# Nanobody substitutions across the interface with a PIN-family toxin component

## The target and its site

The target was a putative toxin component of a toxin-antitoxin system, a PIN-family protein from Burkholderiales; the sequence used may be one domain of it. Toxins of this family are typically ribonucleases.

Target sequence: MKTKPAYIVIDTNVLISAGLLPQSKTAQVLALAVEHFVIAQNQQTWHELETRIARPKFDRYFGDSGSMAHLVKIAQSMQHFEVTAEVVVSRDSTDDKFIALALDAGASILISGDPDLTDVRMHQGVEVLSQAHFFERFKPL

The binder was a nanobody, a single antibody domain that contacts its target mainly through three loops, CDR1, CDR2 and CDR3. Both chains are numbered sequentially as shown.

Starting binder sequence: QVQLVESGGGLVQAEGSLRLSCLVSGDIGVLYIMGWYRQAPGKQREFVARITSSGVTEYADSVRGRFTISKDNSKKTLYLQMGSLQPEDTAVYYCRLLQLNSYWGQGTQVTVSS

Structure prediction before any mutation:
Amino acid sequence: MKTKPAYIVIDTNVLISAGLLPQSKTAQVLALAVEHFVIAQNQQTWHELETRIARPKFDRYFGDSGSMAHLVKIAQSMQHFEVTAEVVVSRDSTDDKFIALALDAGASILISGDPDLTDVRMHQGVEVLSQAHFFERFKPL
Amino acid sequence: QVQLVESGGGLVQAEGSLRLSCLVSGDIGVLYIMGWYRQAPGKQREFVARITSSGVTEYADSVRGRFTISKDNSKKTLYLQMGSLQPEDTAVYYCRLLQLNSYWGQGTQVTVSS
């Protein structure tokens, strides 16, 4: 009997950092996450990813011989979900989309670098972990 | 594998317009950035404009408002519409696809005379 994969939601900046800096601690967190989960995405989080990688602050990673190979491979492994959940976590949080994605994917964990989200820790059954907290919970011995 | 071929360059008078095209052969993929760069004689290659797989655009300050980047997914073609051209825009213009690697075209010469 084939079981359903477990899904995880990871905020956009964590994905970009891991993809552009494969030797970083963030990349280690991502590698650990994909050992246990499949990363979810939807139209809204995908659009945010594309918007942010086009920003000038990432030009230093894209010299003449630059590559997005690791980020492209991460993106290819993601599972797409349709937007159905409506979530309001805070009055002006643009991160409501990640909680909604977690609800649509049935994911219980969101990895976020946003202290506004991690300070609350739990949103509608979705546990929000910092990179450090995720690593401590899932790291091998 | 992936090949890029630019066309549309040429000689034009100041304040004129040109449209550059870049035909892509091979697999573009689902996450990529395409762009235009230019290199004037004796200078380093510089960014001009870029567009992502979903159509998000960014421009160098020196061309914003005068140049428009676009793409036609069905033709696998990237465009650069250049308006209000000035002699300072004279350069070889290169098409780039950024994904698994950086892929570059051969360049097309744009010359703007006063």
């Amino acid at each position: 009997m084939k079981t359903k994969p477990a899904y995880i939601v990871i905020d956009t900046n964590v994905l970009i950092s891991a993809g552009l800096l494969p030797q970083s601690k963030t990349a280690q967190v991502l590698a650990l996450a994909v050992e246990h989960f499949v990363i979810a995405q939807n139209q809204q989080t995908w659009h945010e990813l594309e918007t942010r990688i086009a920003r000038p602050k990432f030009d230093r990673y894209f010299g003449d011989s630059g590559s997005m190979a690791h980020l492209v491979k991460i993106a290819q492994s993601m599972q797409h979900f349709e937007v159905t959940a409506e979530v309001v976590v805070s009055r002006d949080s643009t991160d409501d989309k990640f909680i909604a994605l977690a609800l649509d994917a049935g994911a219980s964990i969101l990895i976020s670098g946003d202290p506004d989200l991690t300070d609350v820790r739990m949103h509608q059954g979705v546990e929000v972990l910092s990179q450090a907290h995720f690593f401590e919970r899932f790291k091998p011995l | 594998q992936v090949q890029l071929v630019e066309s549309g360059g040429g000689l034009v008078q100041a304040e004129g317009s040109l449209r550059l095209s870049c035909l892509v052969s091979g697999d573009i993929g689902v996450l990529y950035i395409m762009g235009w760069y230019r290199q004037a004689p004796g200078k380093q290659r510089e960014f001009v404009a870029r567009i992502t797989s979903s159509g998000v655009t960014e421009y160098a300050d020196s061309v914003r408002g005068r140049f428009t980047i676009s793409k036609d997914n069905s033709k696998k073609t990237l465009y650069l519409q250049m308006g209000s051209l000035q002699p300072e825009d004279t350069a070889v213009y290169y098409c780039r696809l950024l994904q698994l690697n950086s892929y570059w075209g051969q360049g097309t010469q744009v010359t703007v005379s006063s």

Every structure and every binding effect described here was computed; none was measured in a laboratory.

The site combined helical residues of the target, from W46 to F62 and from A69 to Q76, with the loop from G63 to M68 between them. In the starting model, binder L31 in CDR1 lay against the target's W46, E50, L71, V72 and A75, while binder I33 met I53 and M68. In CDR2, binder T52, S53 and S54 hydrogen-bonded to the target's E50, and binder R50 formed a salt bridge with D59. CDR3 followed the target's loop: binder R96 bonded to the backbone of F62 and G63, L98 packed against F62, S67 and M68, and S102 paired with G66.

Each mutant below is compared with the parent, meaning the best design up to that point. The starting design was the first parent.

## CDR2 at E50 and CDR3 along the F62–M68 loop

The first mutant carried L31D, S54D and R96L. Predicted call: binding strongly reduced. In the parent, binder L31 filled a largely nonpolar patch, S54 bonded to the target's E50 through both backbone and side chain, and R96 held the backbone of F62 and G63. The mutant complex could not be modelled with confidence, so the fate of these contacts is unknown. Two new acids close to the acidic E50 probably brought charge repulsion. The parent was unchanged.

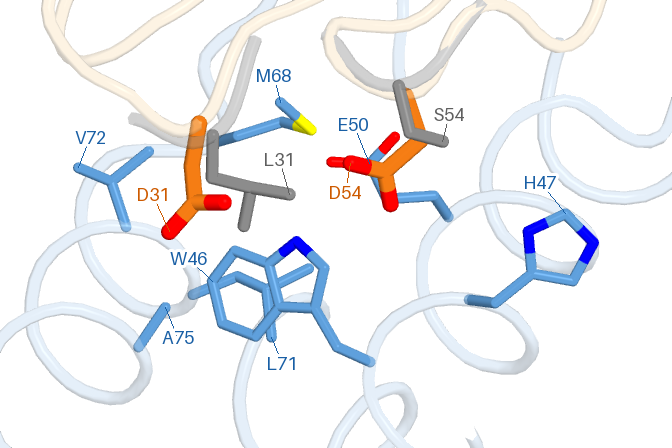
Close-up of L31D and S54D, laid onto the parent's pose, with old side chains gray, new ones orange and target residues including W46, E50, L71 and V72 blue. Here and below, any dashes link polar atoms that lie close in one sampled model; the discussion ignores those that don't recur across predictions.

For the mutant with T52S, S54Y and L100F, predicted affinity probably sank far below that of the parent. Binder T52 and S54 both bonded to the target's E50, while L100, in CDR3, packed on A69 and V72 and bonded to S67 through its backbone. No reliable placement emerged for the mutant. The larger aromatic side chains at 54 and 100 may have been too bulky for these positions, but the three changes cannot be separated. The parent was kept.

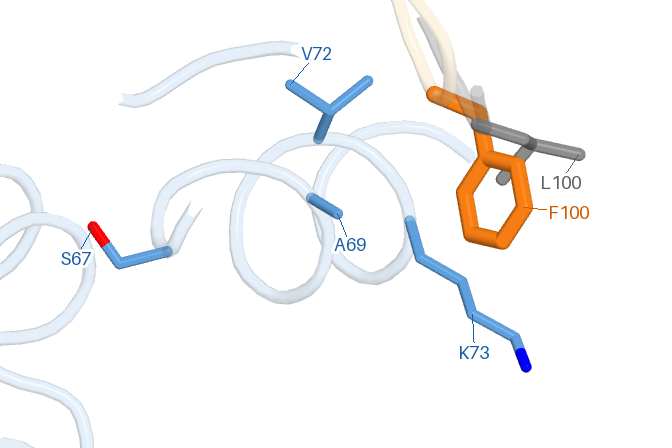
Close-up of L100F with the target's S67, A69, V72 and K73.

The binder with S53V and L98N was predicted to grip the target less tightly than the parent, a plain loss. This complex could be modelled. V53 was left with only a faint contact to the target's E50, where S53 had made a hydrogen bond, and the bond from binder T52 to E50 also disappeared. N98 bonded to the backbone of F62 and still packed on M68, but no longer on F62 or S67. Binder Q99 lost its backbone pairing with M68. Small packing gains by binder L31, R96 and L100 did not offset this. Replacing a nonpolar side chain with a polar amide at 98 probably weakened the packing there. Neither substitution was carried forward.

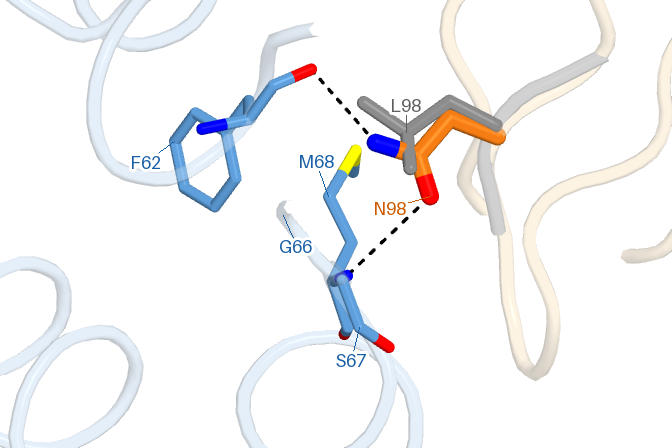
Close-up of L98N with the target's F62, G66, S67 and M68.

Mutant: S54G, V56T, S102G; predicted classification: strongly affinity-reducing. In the parent, S54 bonded to the target's E50, V56 at the edge of CDR2 packed on T51, and S102 packed on S65 and bonded to G66. The mutant's pose was too uncertain to show what replaced these contacts. Glycine has no side chain to offer a hydrogen bond, a likely handicap at both serine positions. The parent stood.

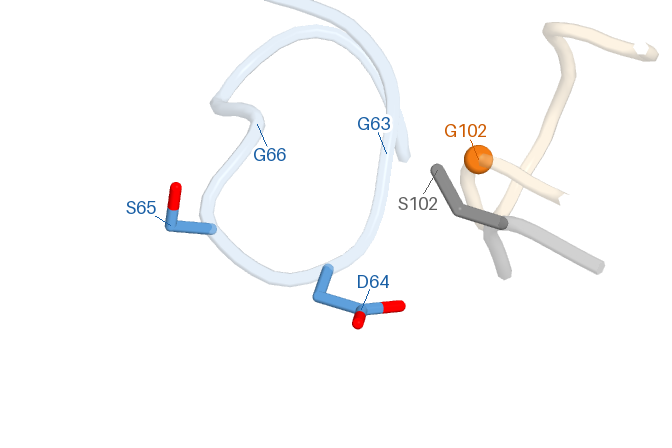
Close-up of S102G with the target's G63, D64, S65 and G66.

Once S54D, R96N and L100F were considered together, predicted binding was expected to decrease greatly relative to the parent. The changes fell on the CDR2 contact with the target's E50, the CDR3 bonds to the backbone of F62 and G63, and the packing on A69 and V72. Again the model did not settle on a trustworthy complex. An acid at 54 probably faced repulsion from E50, though its share of the loss cannot be isolated. None of the changes was retained.

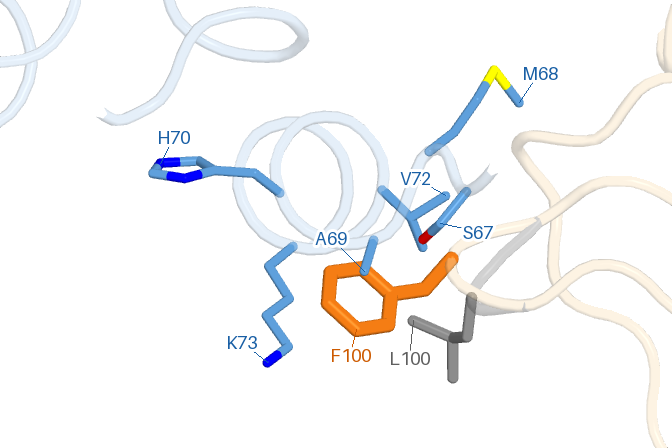
Close-up of L100F, laid onto the parent's pose, with target residues including S67, A69, V72 and K73.

## From R50 to the middle of CDR3

The next mutant combined R50W with S53V. Predicted call: binding strongly reduced. Binder R50, at the start of CDR2, packed on the target's A54, bonded to its backbone and formed the salt bridge with D59; S53 bonded to E50. The mutant's binding mode was unresolved. Tryptophan is uncharged and cannot replace the salt bridge, a probable contributor to the loss. The parent remained in place.

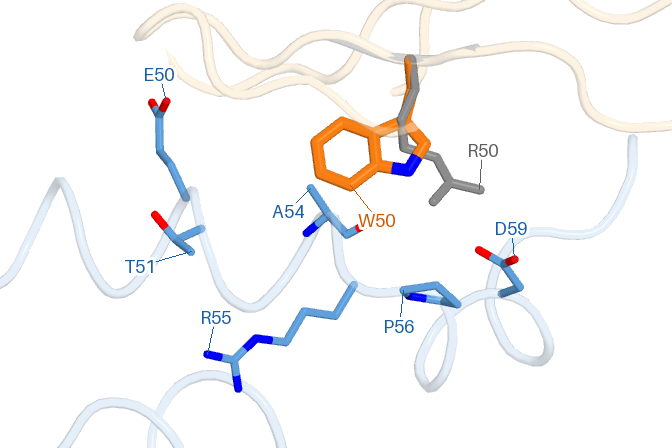
Close-up of R50W, laid onto the parent's pose, with target residues including E50, A54, P56 and D59.

For the mutant with V30K, R96M and Q99W, predicted affinity probably sank far below the parent's. Its modelled pose shifted. K30, in CDR1, touched the target's W46 only lightly, much as V30 had. M96 packed on F62 but gave up the bonds to the backbone of F62 and G63. W99 packed on and bonded to the target's Q76, replacing the backbone pairing between binder Q99 and M68. Elsewhere, binder L31 lost L71, I33 exchanged M68 for F62, and T52 lost its bond to E50, while new bonds joined binder L31 to Q76 and binder Y37 to D59. The bulk of tryptophan may have helped displace CDR3. The parent was kept.

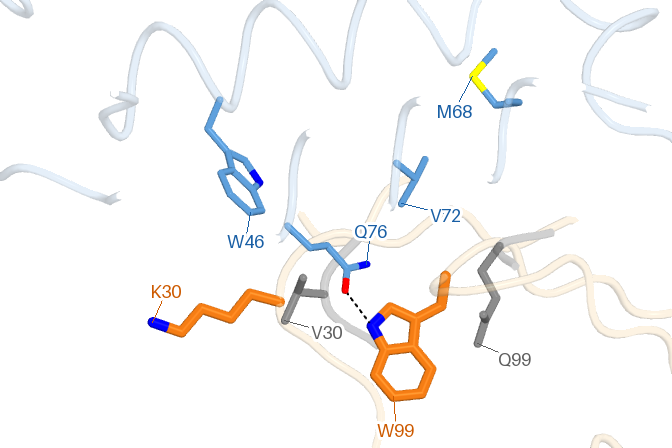
Close-up of V30K and Q99W with the target's W46, M68, V72 and Q76.

The form with R96F and L98Y was predicted to grip the target much less tightly. These neighbouring CDR3 positions met the target's F62 from two sides of the chemistry: R96 by polar bonds to the backbone of F62 and G63, L98 by packing on F62, S67 and M68. The mutant yielded no dependable pose. Phenylalanine cannot make the polar bonds of arginine, which may explain part of the drop. The parent was unchanged.

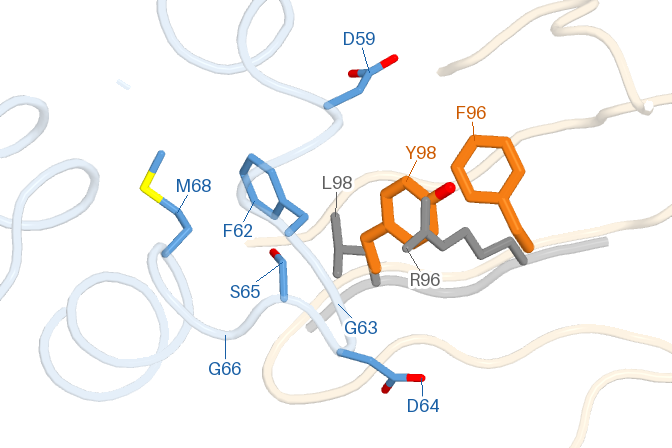
Close-up of R96F and L98Y with target residues including F62, G63, G66 and M68.

Mutant: S53F, S54Y; predicted classification: strongly affinity-reducing. Both binder serines had bonded to the target's E50. With two aromatic rings side by side in CDR2, the complex could not be placed reliably. Large side chains probably suited this close, polar contact poorly, but the pair was not separated. The parent was retained.

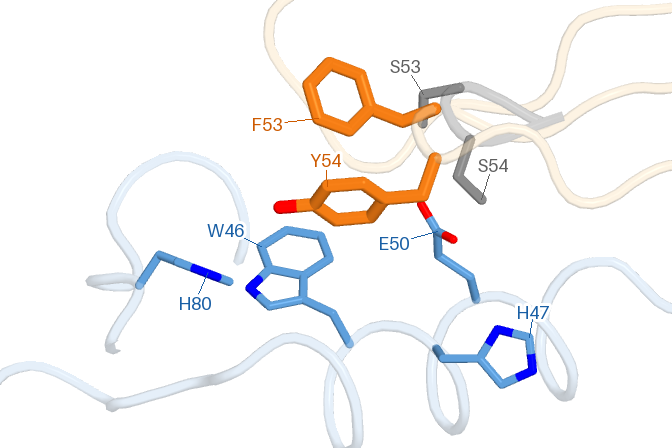
Close-up of S53F and S54Y with the target's W46, H47, E50 and H80.

## CDR1, the edge of CDR2 and the S65–G66 turn

Once G29P and V56I were considered together, predicted binding was expected to increase relative to the parent, a plain gain. G29, in CDR1, had made no steady contact; P29 packed on the target's V72. V56 had packed only on T51, whereas I56 reached H47, E50 and T51. Binder V30 gained packing on A75 and Q76, and L31 on I53. The larger nonpolar side chains probably covered more of the target's surface, although the two changes were not tested apart. Both were carried forward, making this mutant the new parent.

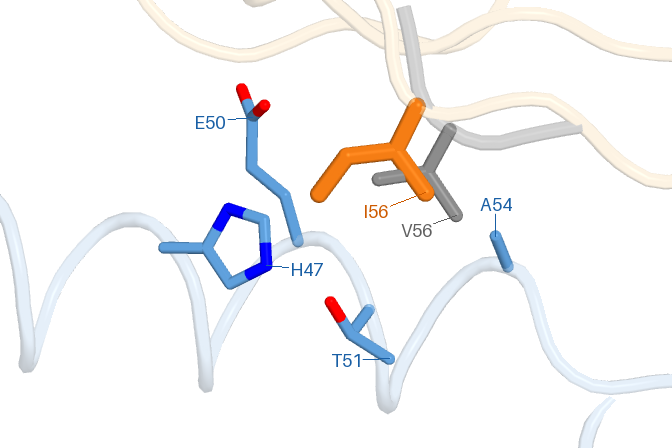
Close-up of V56I with the target's H47, E50, T51 and A54.

On this parent, a mutant with S53P, S54T and L98Q was examined. Predicted call: binding strongly reduced. Binder S53 and S54 now each bonded to the target's E50 through backbone and side chain, and L98 still packed on F62, S67 and M68. The altered complex had no well-defined pose. Glutamine's polar side chain was probably a poor substitute for leucine against F62 and M68, but this mutant alone could not separate the CDR2 changes from L98Q. The parent stayed as it was.

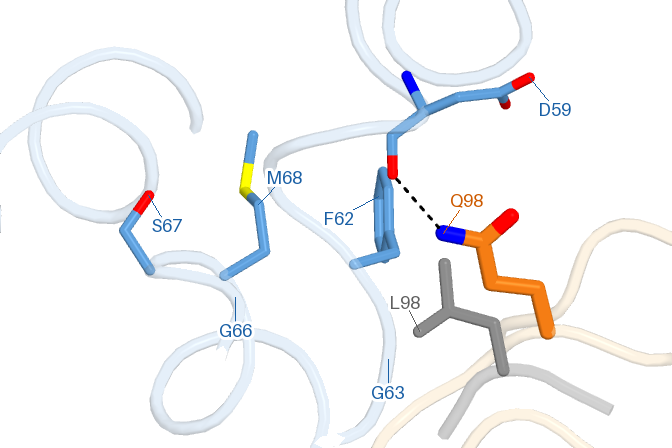
Close-up of L98Q with target residues including D59, F62, S67 and M68.

For the mutant with E58V and S102D, predicted affinity probably sank far below the parent's. Binder E58, late in CDR2, packed on the target's P56, and S102 sat against S65 and G66. How the mutant would sit on the target remained unclear. An added negative charge at 102, near the target's D64, may have been unfavorable; the contribution of E58V is unknown. Neither change was kept.

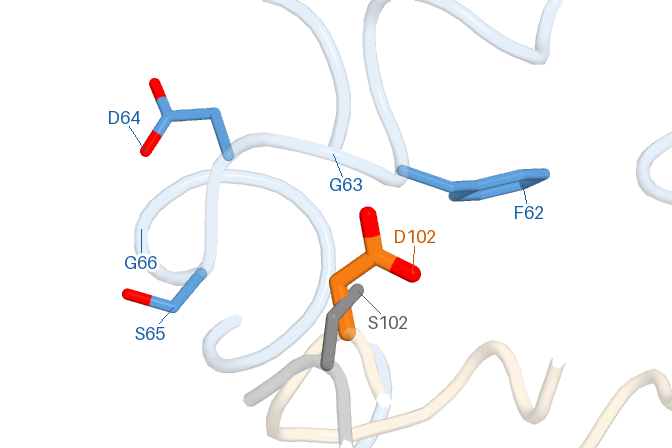
Close-up of S102D with target residues including D64, S65 and G66.

The binder with R50I and S102Q was predicted to grip the target far less tightly. R50 had supplied the salt bridge to the target's D59, and S102 the contacts with S65 and G66. The model gave no firm arrangement for the mutant. Isoleucine carries no charge, so the salt bridge could not form, a likely part of the loss. The parent remained.

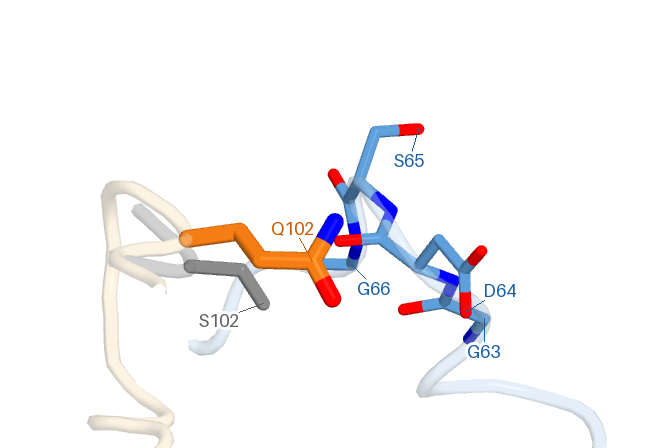
Close-up of S102Q, laid onto the parent's pose, with the target's G63, D64, S65 and G66.

Mutant: I33L, S53P, S54T; predicted classification: affinity-enhancing, by a plain margin. L33 kept the target's I53 and M68 and added A54. P53 gave up the hydrogen bonds to E50 but packed on it, while T54 kept both kinds of bond to E50 and added packing. Binder V30 gained a backbone bond to Q76, F47 packed on P56, and E58 on A54. In exchange, L31 lost its packing on E50 and R96 its bond to the backbone of F62. Threonine's extra methyl group, with its hydroxyl retained, probably helped at 54. P53 and T54 had also been present in the much weaker mutant with L98Q, so their effect depended on the accompanying changes. All three substitutions were carried into the new parent.

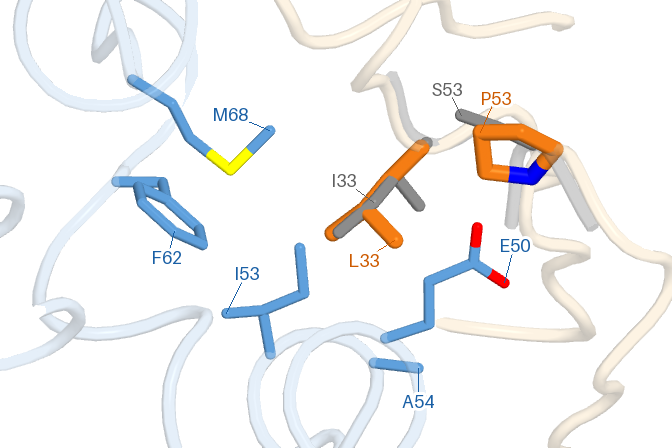
Close-up of I33L and S53P with the target's E50, I53, A54, F62 and M68.

## CDR1 packing, E58 and the R50 salt bridge

Once L31I, L33F and L98F were considered, predicted binding was expected to decrease greatly relative to the parent. All three leucines sat in nonpolar contacts: L31 with the target's W46, I53, L71 and A75, L33 with I53, A54 and M68, and L98 with F62, S67 and M68. The mutant could not be positioned with confidence. Since the replacements were also nonpolar, altered shape and size are the likelier cause. The parent was kept.

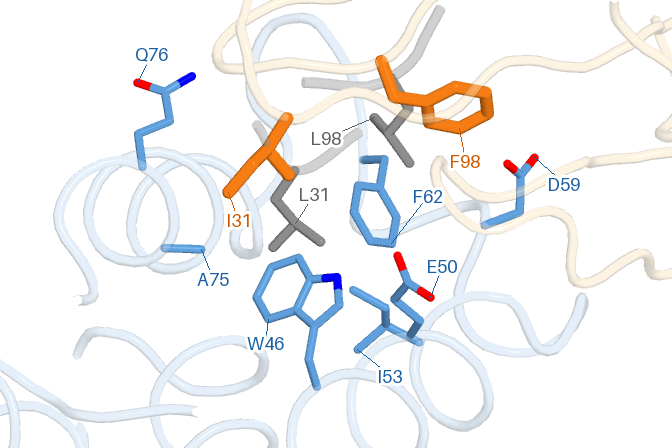
Close-up of L31I and L98F with target residues including W46, I53, F62 and A75.

The following mutant paired V30L with L31F. Predicted call: binding strongly reduced. V30 packed on the target's A75 and Q76 and bonded to Q76 through its backbone, beside the L31 contacts. The mutant's placement was not trustworthy. Both new side chains were larger, and crowding is a possible reason. Neither was adopted.

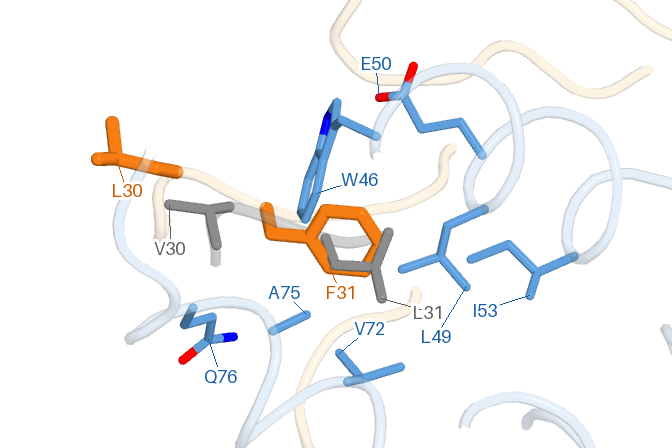
Close-up of V30L and L31F with target residues including W46, I53, A75 and Q76.

For the mutant with V30M and E58I, predicted affinity probably sank far below the parent's. M30 still packed on the target's Q76 but lost A75 and the backbone bond. I58 kept A54 but lost P56. Binder L33 gained F62, while L100 lost K73 and W104 lost D64. These modest changes do not fully account for so large a drop. The parent was unchanged.

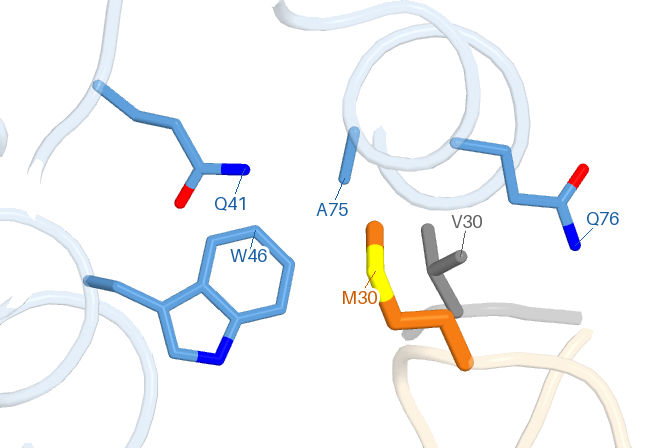
Close-up of V30M with the target's Q41, W46, A75 and Q76.

The form with R50D and N101L was predicted to grip the target much less tightly. R50 held the target's D59 and A54, whereas N101, in CDR3, made only slight contact with G66 and S67. The mutant lacked a convincing pose. Aspartate at 50 would replace attraction to D59 with repulsion, a probable reason for the loss. The parent therefore remained the overall best, carrying G29P, I33L, S53P, S54T and V56I, and its predicted binding was far stronger than that of the starting design.

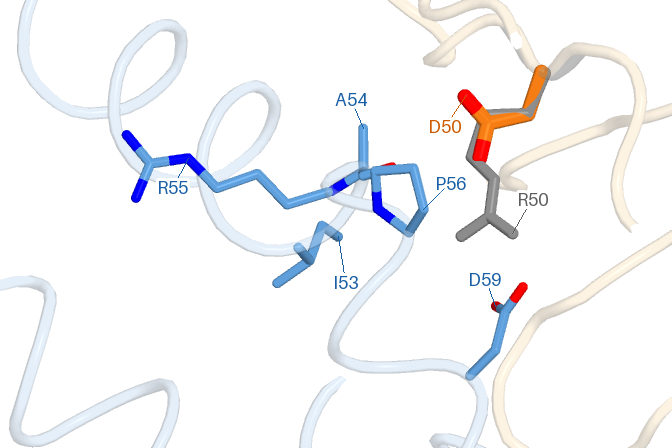
Close-up of R50D, laid onto the parent's pose, with the target's I53, A54, R55, P56 and D59.

Final binder sequence: QVQLVESGGGLVQAEGSLRLSCLVSGDIPVLYLMGWYRQAPGKQREFVARITPTGITEYADSVRGRFTISKDNSKKTLYLQMGSLQPEDTAVYYCRLLQLNSYWGQGTQVTVSS

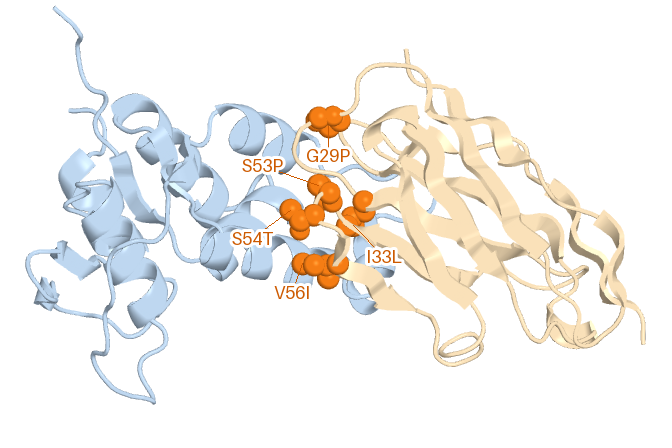
The whole final complex, with the target pale blue, the binder pale orange and the side chains that differ from the start shown as orange spheres.

## What this target wants from a binder

Every mutant combined substitutions, so these lessons describe patterns, not isolated effects.

The predictions favor a positive charge at binder position 50, facing the target's D59. Tryptophan, isoleucine and aspartate there all appeared in much weaker mutants. Near the target's E50, they favor a small hydroxyl-bearing side chain at 54: serine served, threonine featured in the best design, and aspartate, tyrosine and glycine accompanied large losses. Position 53 accepted proline alongside L33 and T54, while valine and phenylalanine appeared only in weaker mutants.

Nonpolar packing carried much of the rest. The predictions favor leucine at 31, against the target's W46, I53, L71 and A75, and at 98, against F62, S67 and M68. Shape seemed to matter as well as polarity, since isoleucine or phenylalanine at 31 and phenylalanine at 98 also accompanied large losses. Leucine at 33, isoleucine at 56 and proline at 29 belonged to the improved designs.

Along the target's F62–M68 loop, the predictions favor keeping R96, Q99, L100 and S102, because every mutant that changed one of them was much weaker. The same caution applies to V30 and E58, though the reasons there are less clear. Overall, the predictions advise against acids facing E50 or D59, polar replacements for the buried leucines, and bulky aromatic side chains in the tight contacts of CDR2 and CDR3.